How does an antibody grip a helical surface where greasy side chains lie among charged ones? Covering the hydrocarbon is favorable, but every charge buried along the way loses water and needs a partner in return. Our example is a DUF721 domain-containing protein.

The target sequence: MGEYSLGDALKYFLNHSKLKGYIQALQIEDVWEQIMGKTIAKYTEKIQIQGKTLFISTSMAPLKQELLYQKENIIKRVNETLGENTINNVVIQ

The starting antibody Fv: VH: QVQLQESGAELMKPGASVKLSCKTSGYFIEFYPLEWLKQRPGHGLEWVGEILPLNGETKYNEKFKGRATFTADTSSNMAYMQLSSLTTEDSAIYYCARQDTIDIPGFLYWGQGTSVTVSS VL: DIVMTQSPSSLSVSAGEKVTLSCKSSQSLFSSKNQKNFLAWYQQKPGQAPKLLIYGASNRLSGVPDRFTGSGSGTDFTLTISSVQAEDLAVYYCQNARSHPFTFGAGTKLELK

The predicted pose of the binder on its target:
């Protein structure tokens, strides 16, 4: 039976968490298009995860309203795609 | 809560034009292609084409090119399909439909269908 | 255009039987960019609009019973109903969801004996 020592388990967790965060930052633009489609992705000016908050920037008022309407669904779908508890809030700028 | 409500049945003569409507609710139509489909008994489902209401961009199945015209009115949440030079081959149920925007290819949302009958 | 070929055209079975519906496309529906097969399955009951059951060849929509299973890749796809029930009486369509024009098979009509 192969078991991690306590130190090995802690090191694995820290490296996995850092790697996961880095991968999420690289992937958010592709995930966004998959979740919301090509049109919304095209008119999203900036998107990034900081902490547990997804920040979305657009100058289009109708798009801001659609994204506000979809906030809860966005949180659900990002977490389904990138991992549970990736985000718990969406800010539309 | 996405809902698509289509206009009522149409009885038409050959050579005429018909304009079908699709009233949407539960979302802002600008950002989602709205699809039109034809279903004729014995010929299954055919994709007629789509419109992106944001900029009016359209794509038509070549079989309907020059006869089908899509429009949309974002302020009223309405999409329209006009089909001209009708023949009896155009007798069918016409659907408006929409894909979900979240990683689900295929048509998740459908109107109830509009029956068009073309007879002399 | 991608031609979608379904078989059989109709199928008559007893309740509780396992059925397998075939769908073949004239071109691959696998996207190497997305690592997915862009095939959808629909159920259409009399007098109703089609209902999406399966997307991505094998992904069941929420609320679709687990007796419905989609499988296959590339050009060959199947829909399996592990134990047919009375409410499954319908026509089943497969659809190319990869590229315009979106195209459908001619359908398989499922009837209960």
């Amino acid at each position: 039976m192969g078991e991690y020592s306590l130190g090995d388990a802690l090191k694995y967790f820290l490296n996995h968490s850092k790697l996961k965060g880095y991968i999420q930052a690289l992937q958010i633009e592709d995930v966004w298009e998959q979740i919301m489609g090509k049109t919304i992705a095209k008119y999203t000016e900036k998107i990034q995860i900081q902490g547990k908050t997804l920040f979305i920037s657009t100058s289009m008022a109708p798009l801001k309203q659609e994204l506000l309407y979809q906030k809860e669904n966005i949180i659900k779908r990002v977490n389904e795609t990138l991992g549970e508890n990736t985000i718990n809030n969406v800010v539309i700028q | 809560q996405v809902q698509l409500q289509e206009s009522g049945a149409e009885l038409m003569k050959p050579g005429a034009s018909v304009k079908l409507s699709c009233k949407t609710s539960g979302y802002f139509i600008e950002f989602y292609p709205l699809e039109w489909l034809k279903q004729r008994p014995g010929h299954g489902l055919e994709w007629v084409g789509e419109i992106l209401p944001l900029n009016g961009e359209t794509k038509y199945n070549e079989k309907f090119k020059g006869r089908a015209t899509f429009t949309a009115d974002t302020s009223s949440n309405m999409a329209y399909m006009q089909l001209s030079s009708l023949t009896t081959e155009d007798s069918a149920i016409y659907y408006c439909a929409r894909q979900d925007t979240i990683d689900i290819p295929g048509f998740l949302y459908w109107g109830q269908g509009t029956s068009v009958t073309v007879s002399s | 255009d991608i031609v979608m070929t379904q078989s059989p055209s109709s199928l008559s079975v007893s309740a509780g039987e396992k059925v397998t519906l075939s769908c073949k496309s004239s071109q691959s529906l696998f996207s190497s960019k997305n690592q997915k097969n862009f095939l959808a399955w629909y159920q259409q009951k009399p007098g109703q609009a089609p209902k999406l059951l399966i997307y991505g060849a094998s992904n069941r929509l929420s609320g679709v019973p687990d007796r419905f299973t989609g499988s296959g890749s590339g050009t060959d796809f199947t829909l399996t109903i592990s134990s047919v029930q009375a409410e499954d009486l319908a026509v089943y369509y497969c659809q190319n969801a990869r590229s315009h024009p979106f195209t459908f098979g001619a359908g398989t009509k499922l009837e209960l004996k």

Numbering runs sequentially along each chain. Antibody residues are marked heavy or light, and all others belong to the target. Every structure and every shift in binding here is computed, and none has been checked by measurement. Each mutant is built from, and compared with, the best design so far, the incumbent.

## Heavy 27 and 103

Heavy Y27, in CDR-H1, grazes target E66, while heavy D103, in CDR-H3, lies against Q34 with a backbone hydrogen bond. Would you expect heavy Y27F with D103F to make a weaker binder?

Not weaker; it is predicted to be stronger, and becomes the incumbent. Heavy F103 keeps the backbone bond and packs against target I35 and R77, while heavy F27 only brushes E66 and Y69. A ring plausibly suits that hydrocarbon better than a carboxylate does, though the mutations are not separated here.

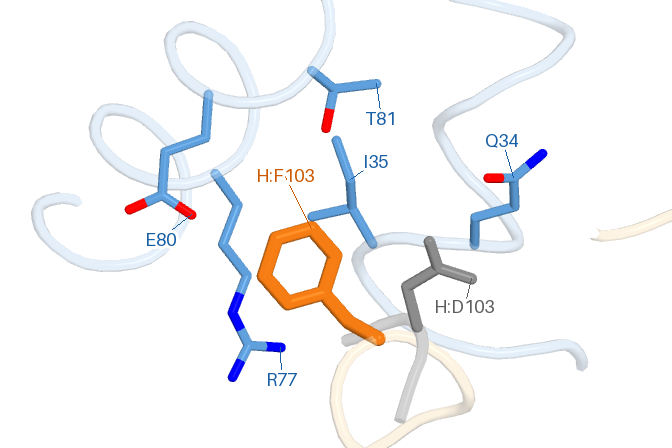
Heavy D103F beside target Q34, I35 and R77, with the old side chain gray, the new one orange and the target's residues blue. Here and below, any dashes link polar atoms that lie close in one sampled model; the description keeps to bonds found in a majority of the models.

## Heavy 103 and 104

Heavy F103 rests on target I35 and R77, and heavy I104 just reaches R77. Does heavy F103W with I104D give better predicted affinity?

No, far poorer, and the incumbent stays. No reliable binding pose emerges, so contacts cannot tell us whether the larger ring or the new acid is responsible.

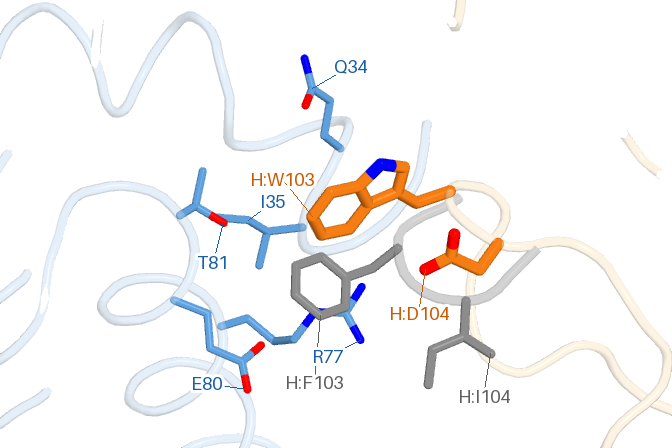
Heavy F103W and I104D near target Q34, I35 and R77.

## Heavy 31, 32 and 100

Heavy F31 nestles among target T39, I40, M60, P62, L63 and E66. Heavy Y32 hydrogen-bonds to E66, and heavy D100 forms a salt bridge with R77. Which way do heavy F31V, Y32F and D100E together shift affinity?

Sharply downward, by prediction, and we discard the mutant. The model cannot place it with confidence. A smaller hydrophobe, a missing hydroxyl and a longer acid could each be to blame.

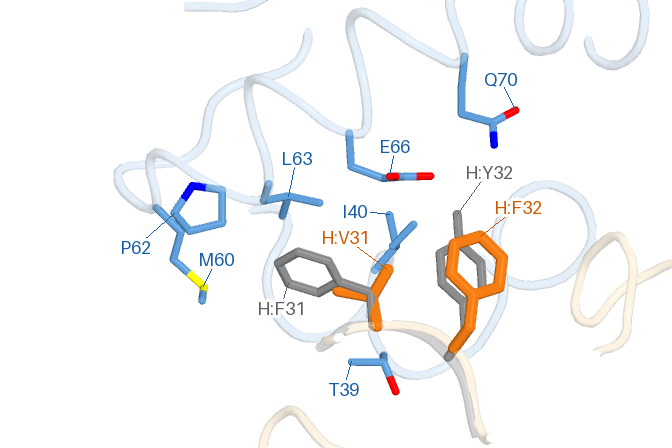
Heavy F31V and Y32F laid onto the earlier design's pose, with target I40, M60, L63 and E66.

## Heavy 32 and 103

Start again from heavy Y32 on target E66, and heavy F103 on I35 and R77. Might heavy Y32W with F103L weaken binding?

Not weaker, just about equivalent in the prediction, so the incumbent holds. Heavy W32 still bonds to E66 and adds packing on M36 and I40. Heavy L103 touches Q34 and I35 but gives up R77 and the backbone bond. Both changes may be harmless, or a gain may cancel a loss.

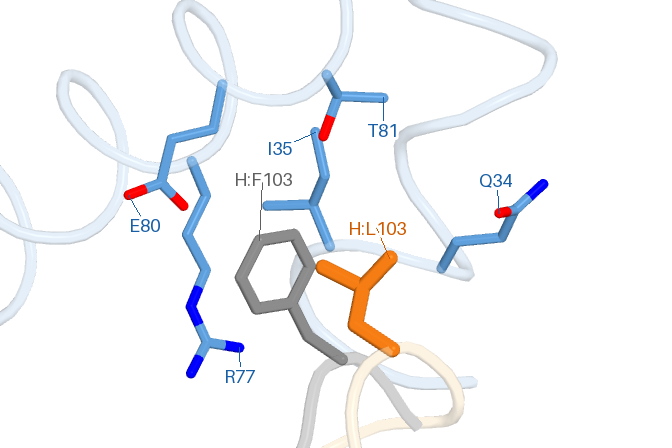
Heavy F103L beside target Q34, I35 and R77.

## Heavy 100

Heavy D100 pairs with target R77. Does heavy D100E alone, the same charge on a longer arm, improve affinity?

No, computed affinity is far poorer, with no dependable pose, and we keep aspartate. The likely lesson is that this site needs the right reach as well as the right charge. This mutation could also account for the earlier triple mutant, leaving its other two changes unjudged.

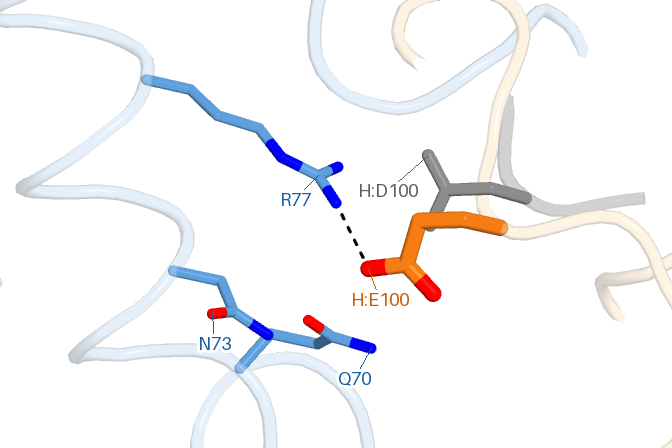
Heavy D100E near target Q70, N73 and R77.

## Heavy 27 and 103 again

Heavy F27 skims target E66 and Y69, and heavy F103 covers I35 and R77. In which direction does heavy F27W with F103N move affinity?

Downward; it likely drops a long way, and the incumbent remains. The pose is too uncertain to read. Losing hydrophobic cover at heavy 103 is a reasonable suspect, but so is the bulky tryptophan.

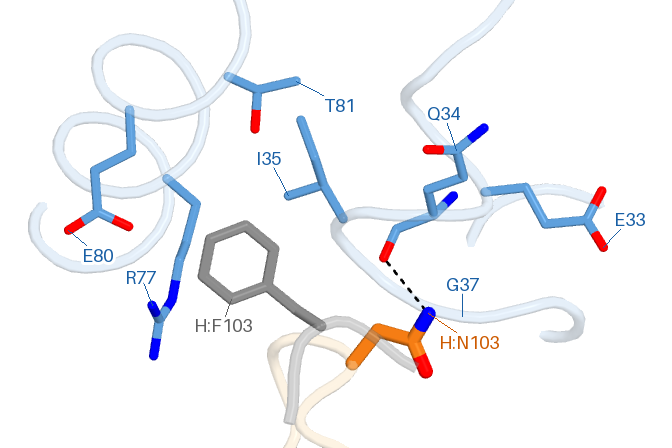
Heavy F103N near target Q34, I35 and R77.

## Heavy 102

Heavy I102, in CDR-H3, leans on target Q34. Do you suppose heavy I102E makes a weaker binder?

Stronger, in fact, according to the prediction, and this is our new incumbent. Heavy E102 sits close to target E33, which ought to repel it, but light K33 now forms a salt bridge with that same target glutamate. Perhaps the loop settles so that the lysine offsets both acids.

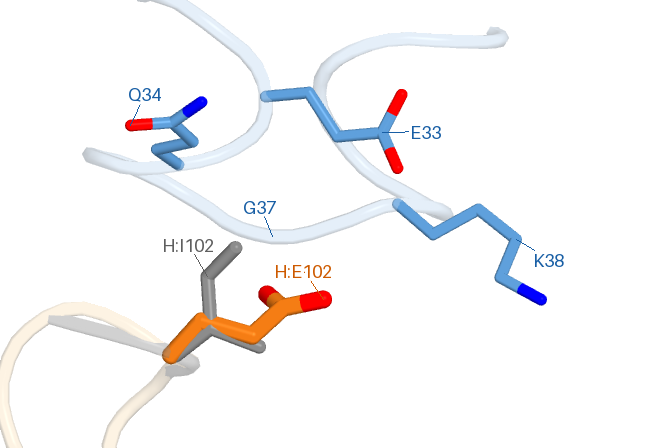
Heavy I102E among target E33, Q34, G37 and K38.

## Heavy 52 and light 33

Heavy L52, in CDR-H2, lightly touches target T39, and light K33, in CDR-L1, holds that salt bridge to E33. Does heavy L52W with light K33S bring better affinity?

No, predicted affinity is poorer, and neither mutation is kept. The tryptophan makes no more of T39, the serine finds no lasting contact, and heavy F103 loses a contact with E80. The missing salt bridge is a plausible cause, although it is not tested alone.

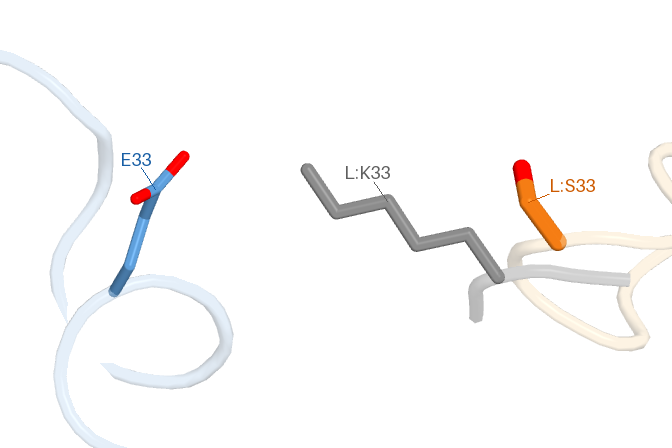
Light K33S beside target E33.

## Heavy 27

Heavy F27 has only glancing contact with target E66 and Y69. Where does affinity go if heavy F27Y restores the hydroxyl?

In neither direction; it is likely about unchanged, so phenylalanine stays. The tyrosine brushes the same residues, and heavy Y32 picks up I40. This suggests that our first mutant owed its gain mainly to heavy D103F.

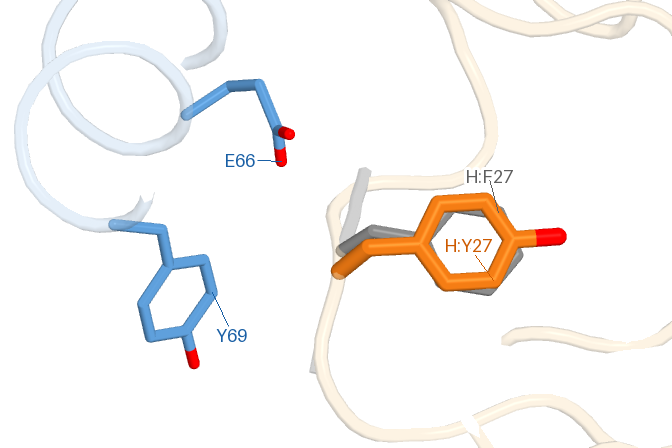
Heavy F27Y beside target E66 and Y69.

## Heavy 27 and 31

Heavy F27 sits at the rim by target Y69, whereas heavy F31 fills the patch around I40, M60 and L63. Would heavy F27S with F31L weaken binding?

Yes, a much weaker binder is predicted, with no trustworthy pose, and we set it aside. Leucine may be unable to fill the space that the ring covers, though the serine could contribute too.

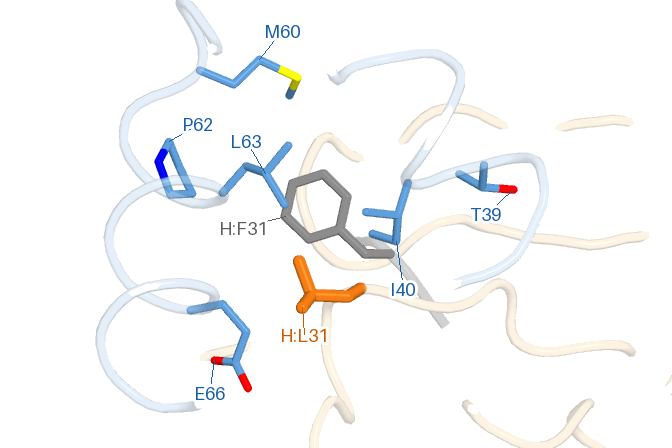
Heavy F31L among target T39, I40, M60, P62, L63 and E66.

## Heavy 54

Heavy L54, in CDR-H2, packs against target Y43. Can heavy L54I, which only moves a branch, give better affinity?

Yes, computed affinity is better, and the mutant becomes the incumbent. Isoleucine touches the same Y43, so the contacts do not explain the gain. Branching nearer the backbone may fit the ring more snugly or steady the loop.

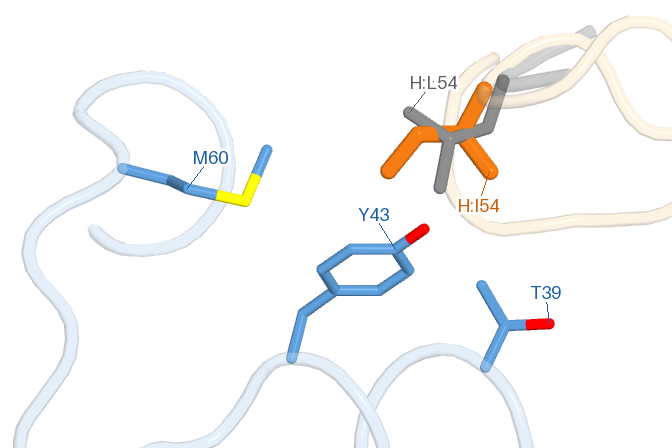
Heavy L54I near target T39, Y43 and M60.

## Heavy 54 again

Now heavy I54 lies against target Y43. Which way does heavy I54F shift affinity?

Steeply downward, the prediction says, so isoleucine stays. Yet the phenylalanine reaches T39 and M60 as well as Y43, and heavy T101 gains a hydrogen bond to the Q34 backbone. More contact need not mean a better fit: the ring may crowd this corner.

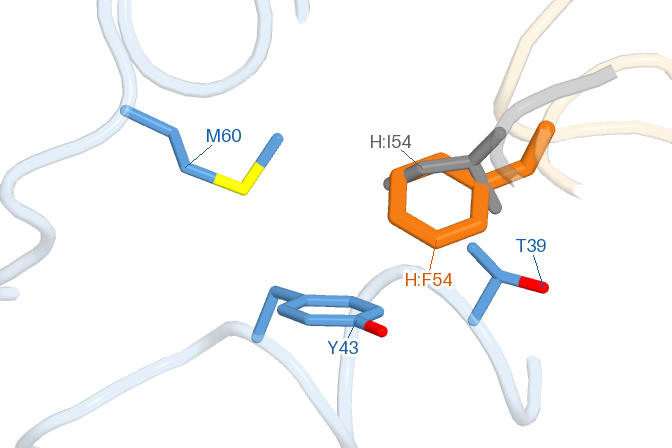
Heavy I54F near target T39, Y43 and M60.

## Heavy 27, 54 and 103

Heavy F27 grazes target E66 and Y69, heavy I54 meets Y43, and heavy F103 lies on I35 and R77. Should we expect weaker binding from heavy F27Y, I54L and F103R?

Yes, far weaker in the model, and the incumbent stands. Neither heavy L54 nor heavy R103 holds a stable contact, and heavy T101 loses its bond to the I35 backbone. Target R77 may repel the arginine, and undoing the favorable isoleucine probably adds to the cost.

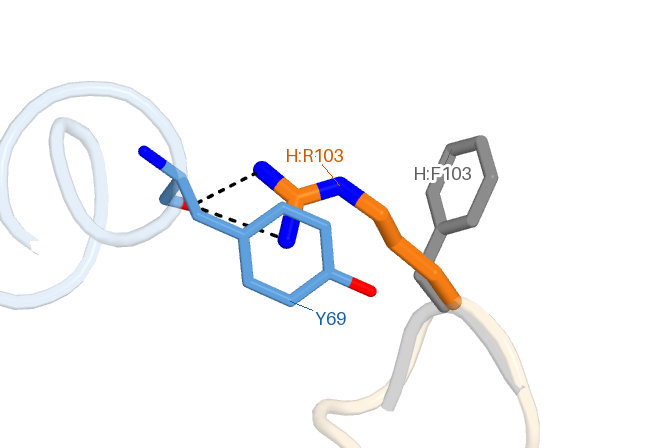
Heavy F103R, with the old binder laid onto the new pose and target Y69 drawn.

## Heavy 27, 102 and 103

Heavy F27 borders target Y69, heavy E102 sits near E33, and heavy F103 touches I35 and R77. Do heavy F27P, E102Q and F103I improve affinity?

No, it is predicted to be poorer, and we pass them over. The pose shifts: heavy P27 meets Q70, heavy Q102 grazes G37, and heavy I103 rests on Q34. Heavy F28 leaves P62, Q65 and Y69 for M36, I40 and L67. Proline may reshape CDR-H1, but we cannot single it out.

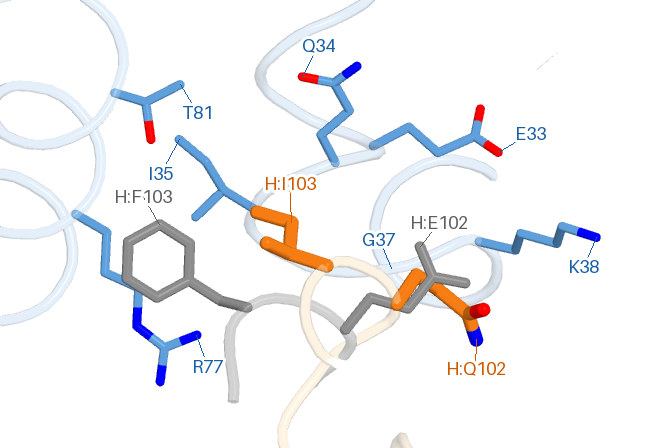
Heavy F103I and E102Q near target E33, Q34, I35, G37 and R77.

## Heavy 52 and 54

Heavy L52 packs on target T39, and heavy I54 on Y43. In which direction does affinity move when they trade side chains, as heavy L52I and I54L?

Downward; it likely falls a great deal, and the incumbent is unchanged. Heavy I52 scarcely reaches T39, while heavy L54 still meets Y43. Such modest contact changes explain little, but the result fits the earlier preference for isoleucine at heavy 54.

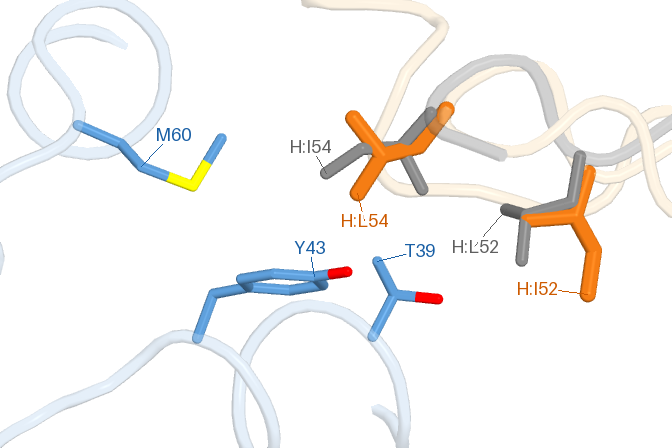
Heavy I54L and L52I near target T39, Y43 and M60.

## Heavy 28, 52 and 100

Heavy F28, in CDR-H1, spans target P62, Q65, E66 and Y69, with a backbone hydrogen bond to E66. Heavy L52 touches T39, and heavy D100 pairs with R77. Might heavy F28N, L52T and D100T make a weaker binder?

Yes, much weaker by prediction, so none is carried forward. Heavy N28 retains only E66, heavy T52 barely reaches T39, and heavy T100 has no steady partner. Heavy Y32 also loses its bond to Q70. Giving up packing and a salt bridge together probably explains the drop.

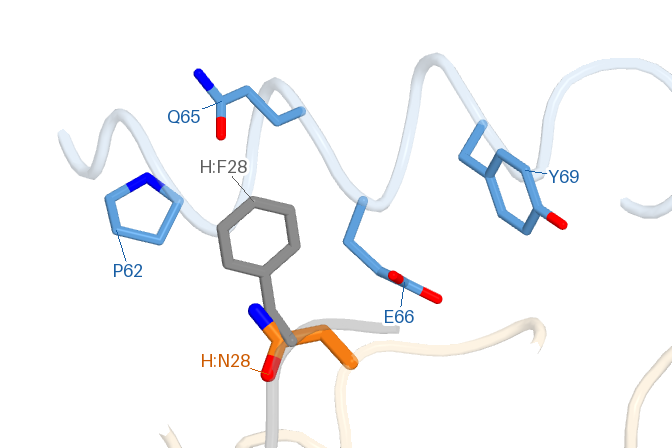
Heavy F28N beside target P62, Q65, E66 and Y69.

## Heavy 28 and 104, light 59

Heavy F28 again spans target P62 through Y69, heavy I104 grazes R77, and light N59, in CDR-L2, makes no lasting contact. Do heavy F28I and I104R with light N59T give better affinity?

Yes, better predicted affinity, and all three enter the incumbent. Heavy I28 keeps the ring's contacts, and light T59 still has no steady partner. Heavy R104 packs against R77 despite their like charges, as arginines can by stacking. Heavy E102 leaves E33 and bonds to the K38 backbone, while heavy F103 gains E33. A resettled CDR-H3 may be the benefit, but no mutation can claim it alone.

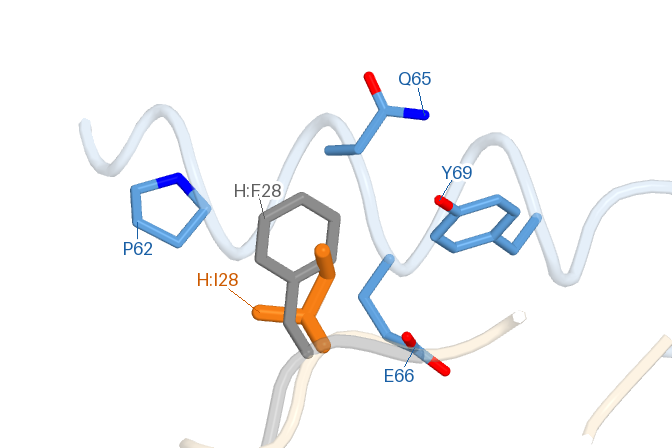
Heavy F28I beside target P62, Q65, E66 and Y69.

## Back to heavy 27 and 103

Heavy F27 skims target E66 and Y69, and heavy F103 now lies across E33, Q34, G37 and K38. Which way does affinity go with heavy F27Y and F103D, the starting residues?

Far downward, as computed, and the incumbent stays. Heavy Y27 makes the same light contacts, but heavy D103 keeps only Q34. Since heavy F27Y alone was neutral earlier, the likely cause is replacing the ring with an acid near target E33.

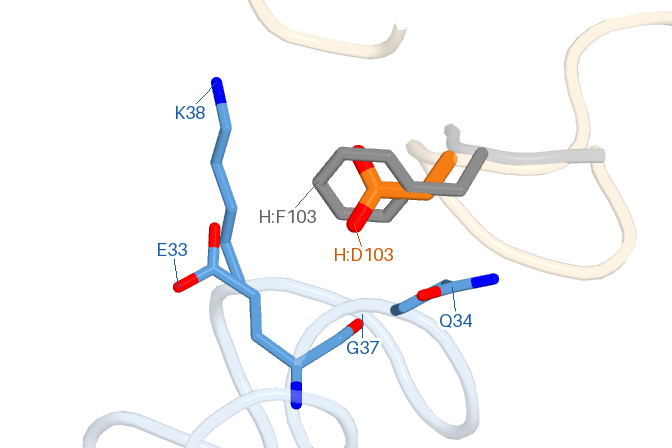
Heavy F103D among target E33, Q34, G37 and K38.

## What the target asks for

The best design overall carries heavy Y27F, F28I, L54I, I102E, D103F and I104R with light N59T. It is predicted to bind far better than the start, through a confidently modelled interface.

Its sequence: VH: QVQLQESGAELMKPGASVKLSCKTSGFIIEFYPLEWLKQRPGHGLEWVGEILPINGETKYNEKFKGRATFTADTSSNMAYMQLSSLTTEDSAIYYCARQDTEFRPGFLYWGQGTSVTVSS VL: DIVMTQSPSSLSVSAGEKVTLSCKSSQSLFSSKNQKNFLAWYQQKPGQAPKLLIYGASTRLSGVPDRFTGSGSGTDFTLTISSVQAEDLAVYYCQNARSHPFTFGAGTKLELK

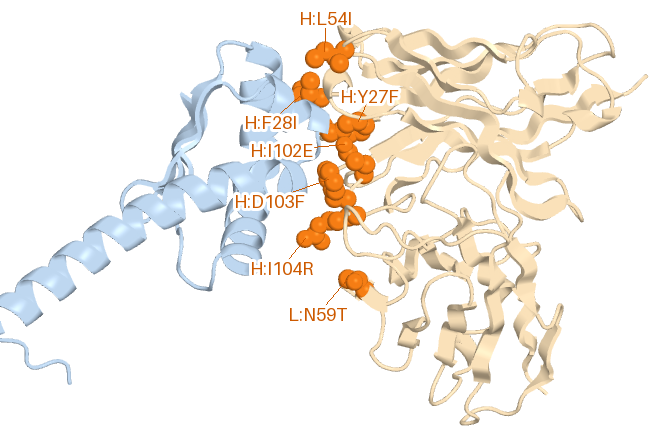
The whole final complex, with the target pale blue, the binder pale orange and the side chains that differ from the start as orange spheres.

So what do the predictions favor? The heavy chain carries the interface. In CDR-H1, they favor a hydrophobe at heavy 28 against target P62 and Y69, phenylalanine at heavy 31 in the patch around I40, M60 and L63, and an aromatic hydrogen-bond donor at heavy 32 for E66. Heavy 27 accepts phenylalanine or tyrosine. In CDR-H2, they favor isoleucine at heavy 54 against Y43.

In CDR-H3, they favor aspartate at heavy 100 for target R77, glutamate at heavy 102 near K38, and a hydrophobe, with phenylalanine the best supported, at heavy 103. Heavy T101 rests on M36 and G37. Arginine at heavy 104 is supported only as part of a combination.

The clearest predicted warnings are against lengthening heavy D100 and putting a ring at heavy 54. Shrinking heavy F31, making heavy 103 polar or charged, and removing light K33 also look costly, although those changes always come with others.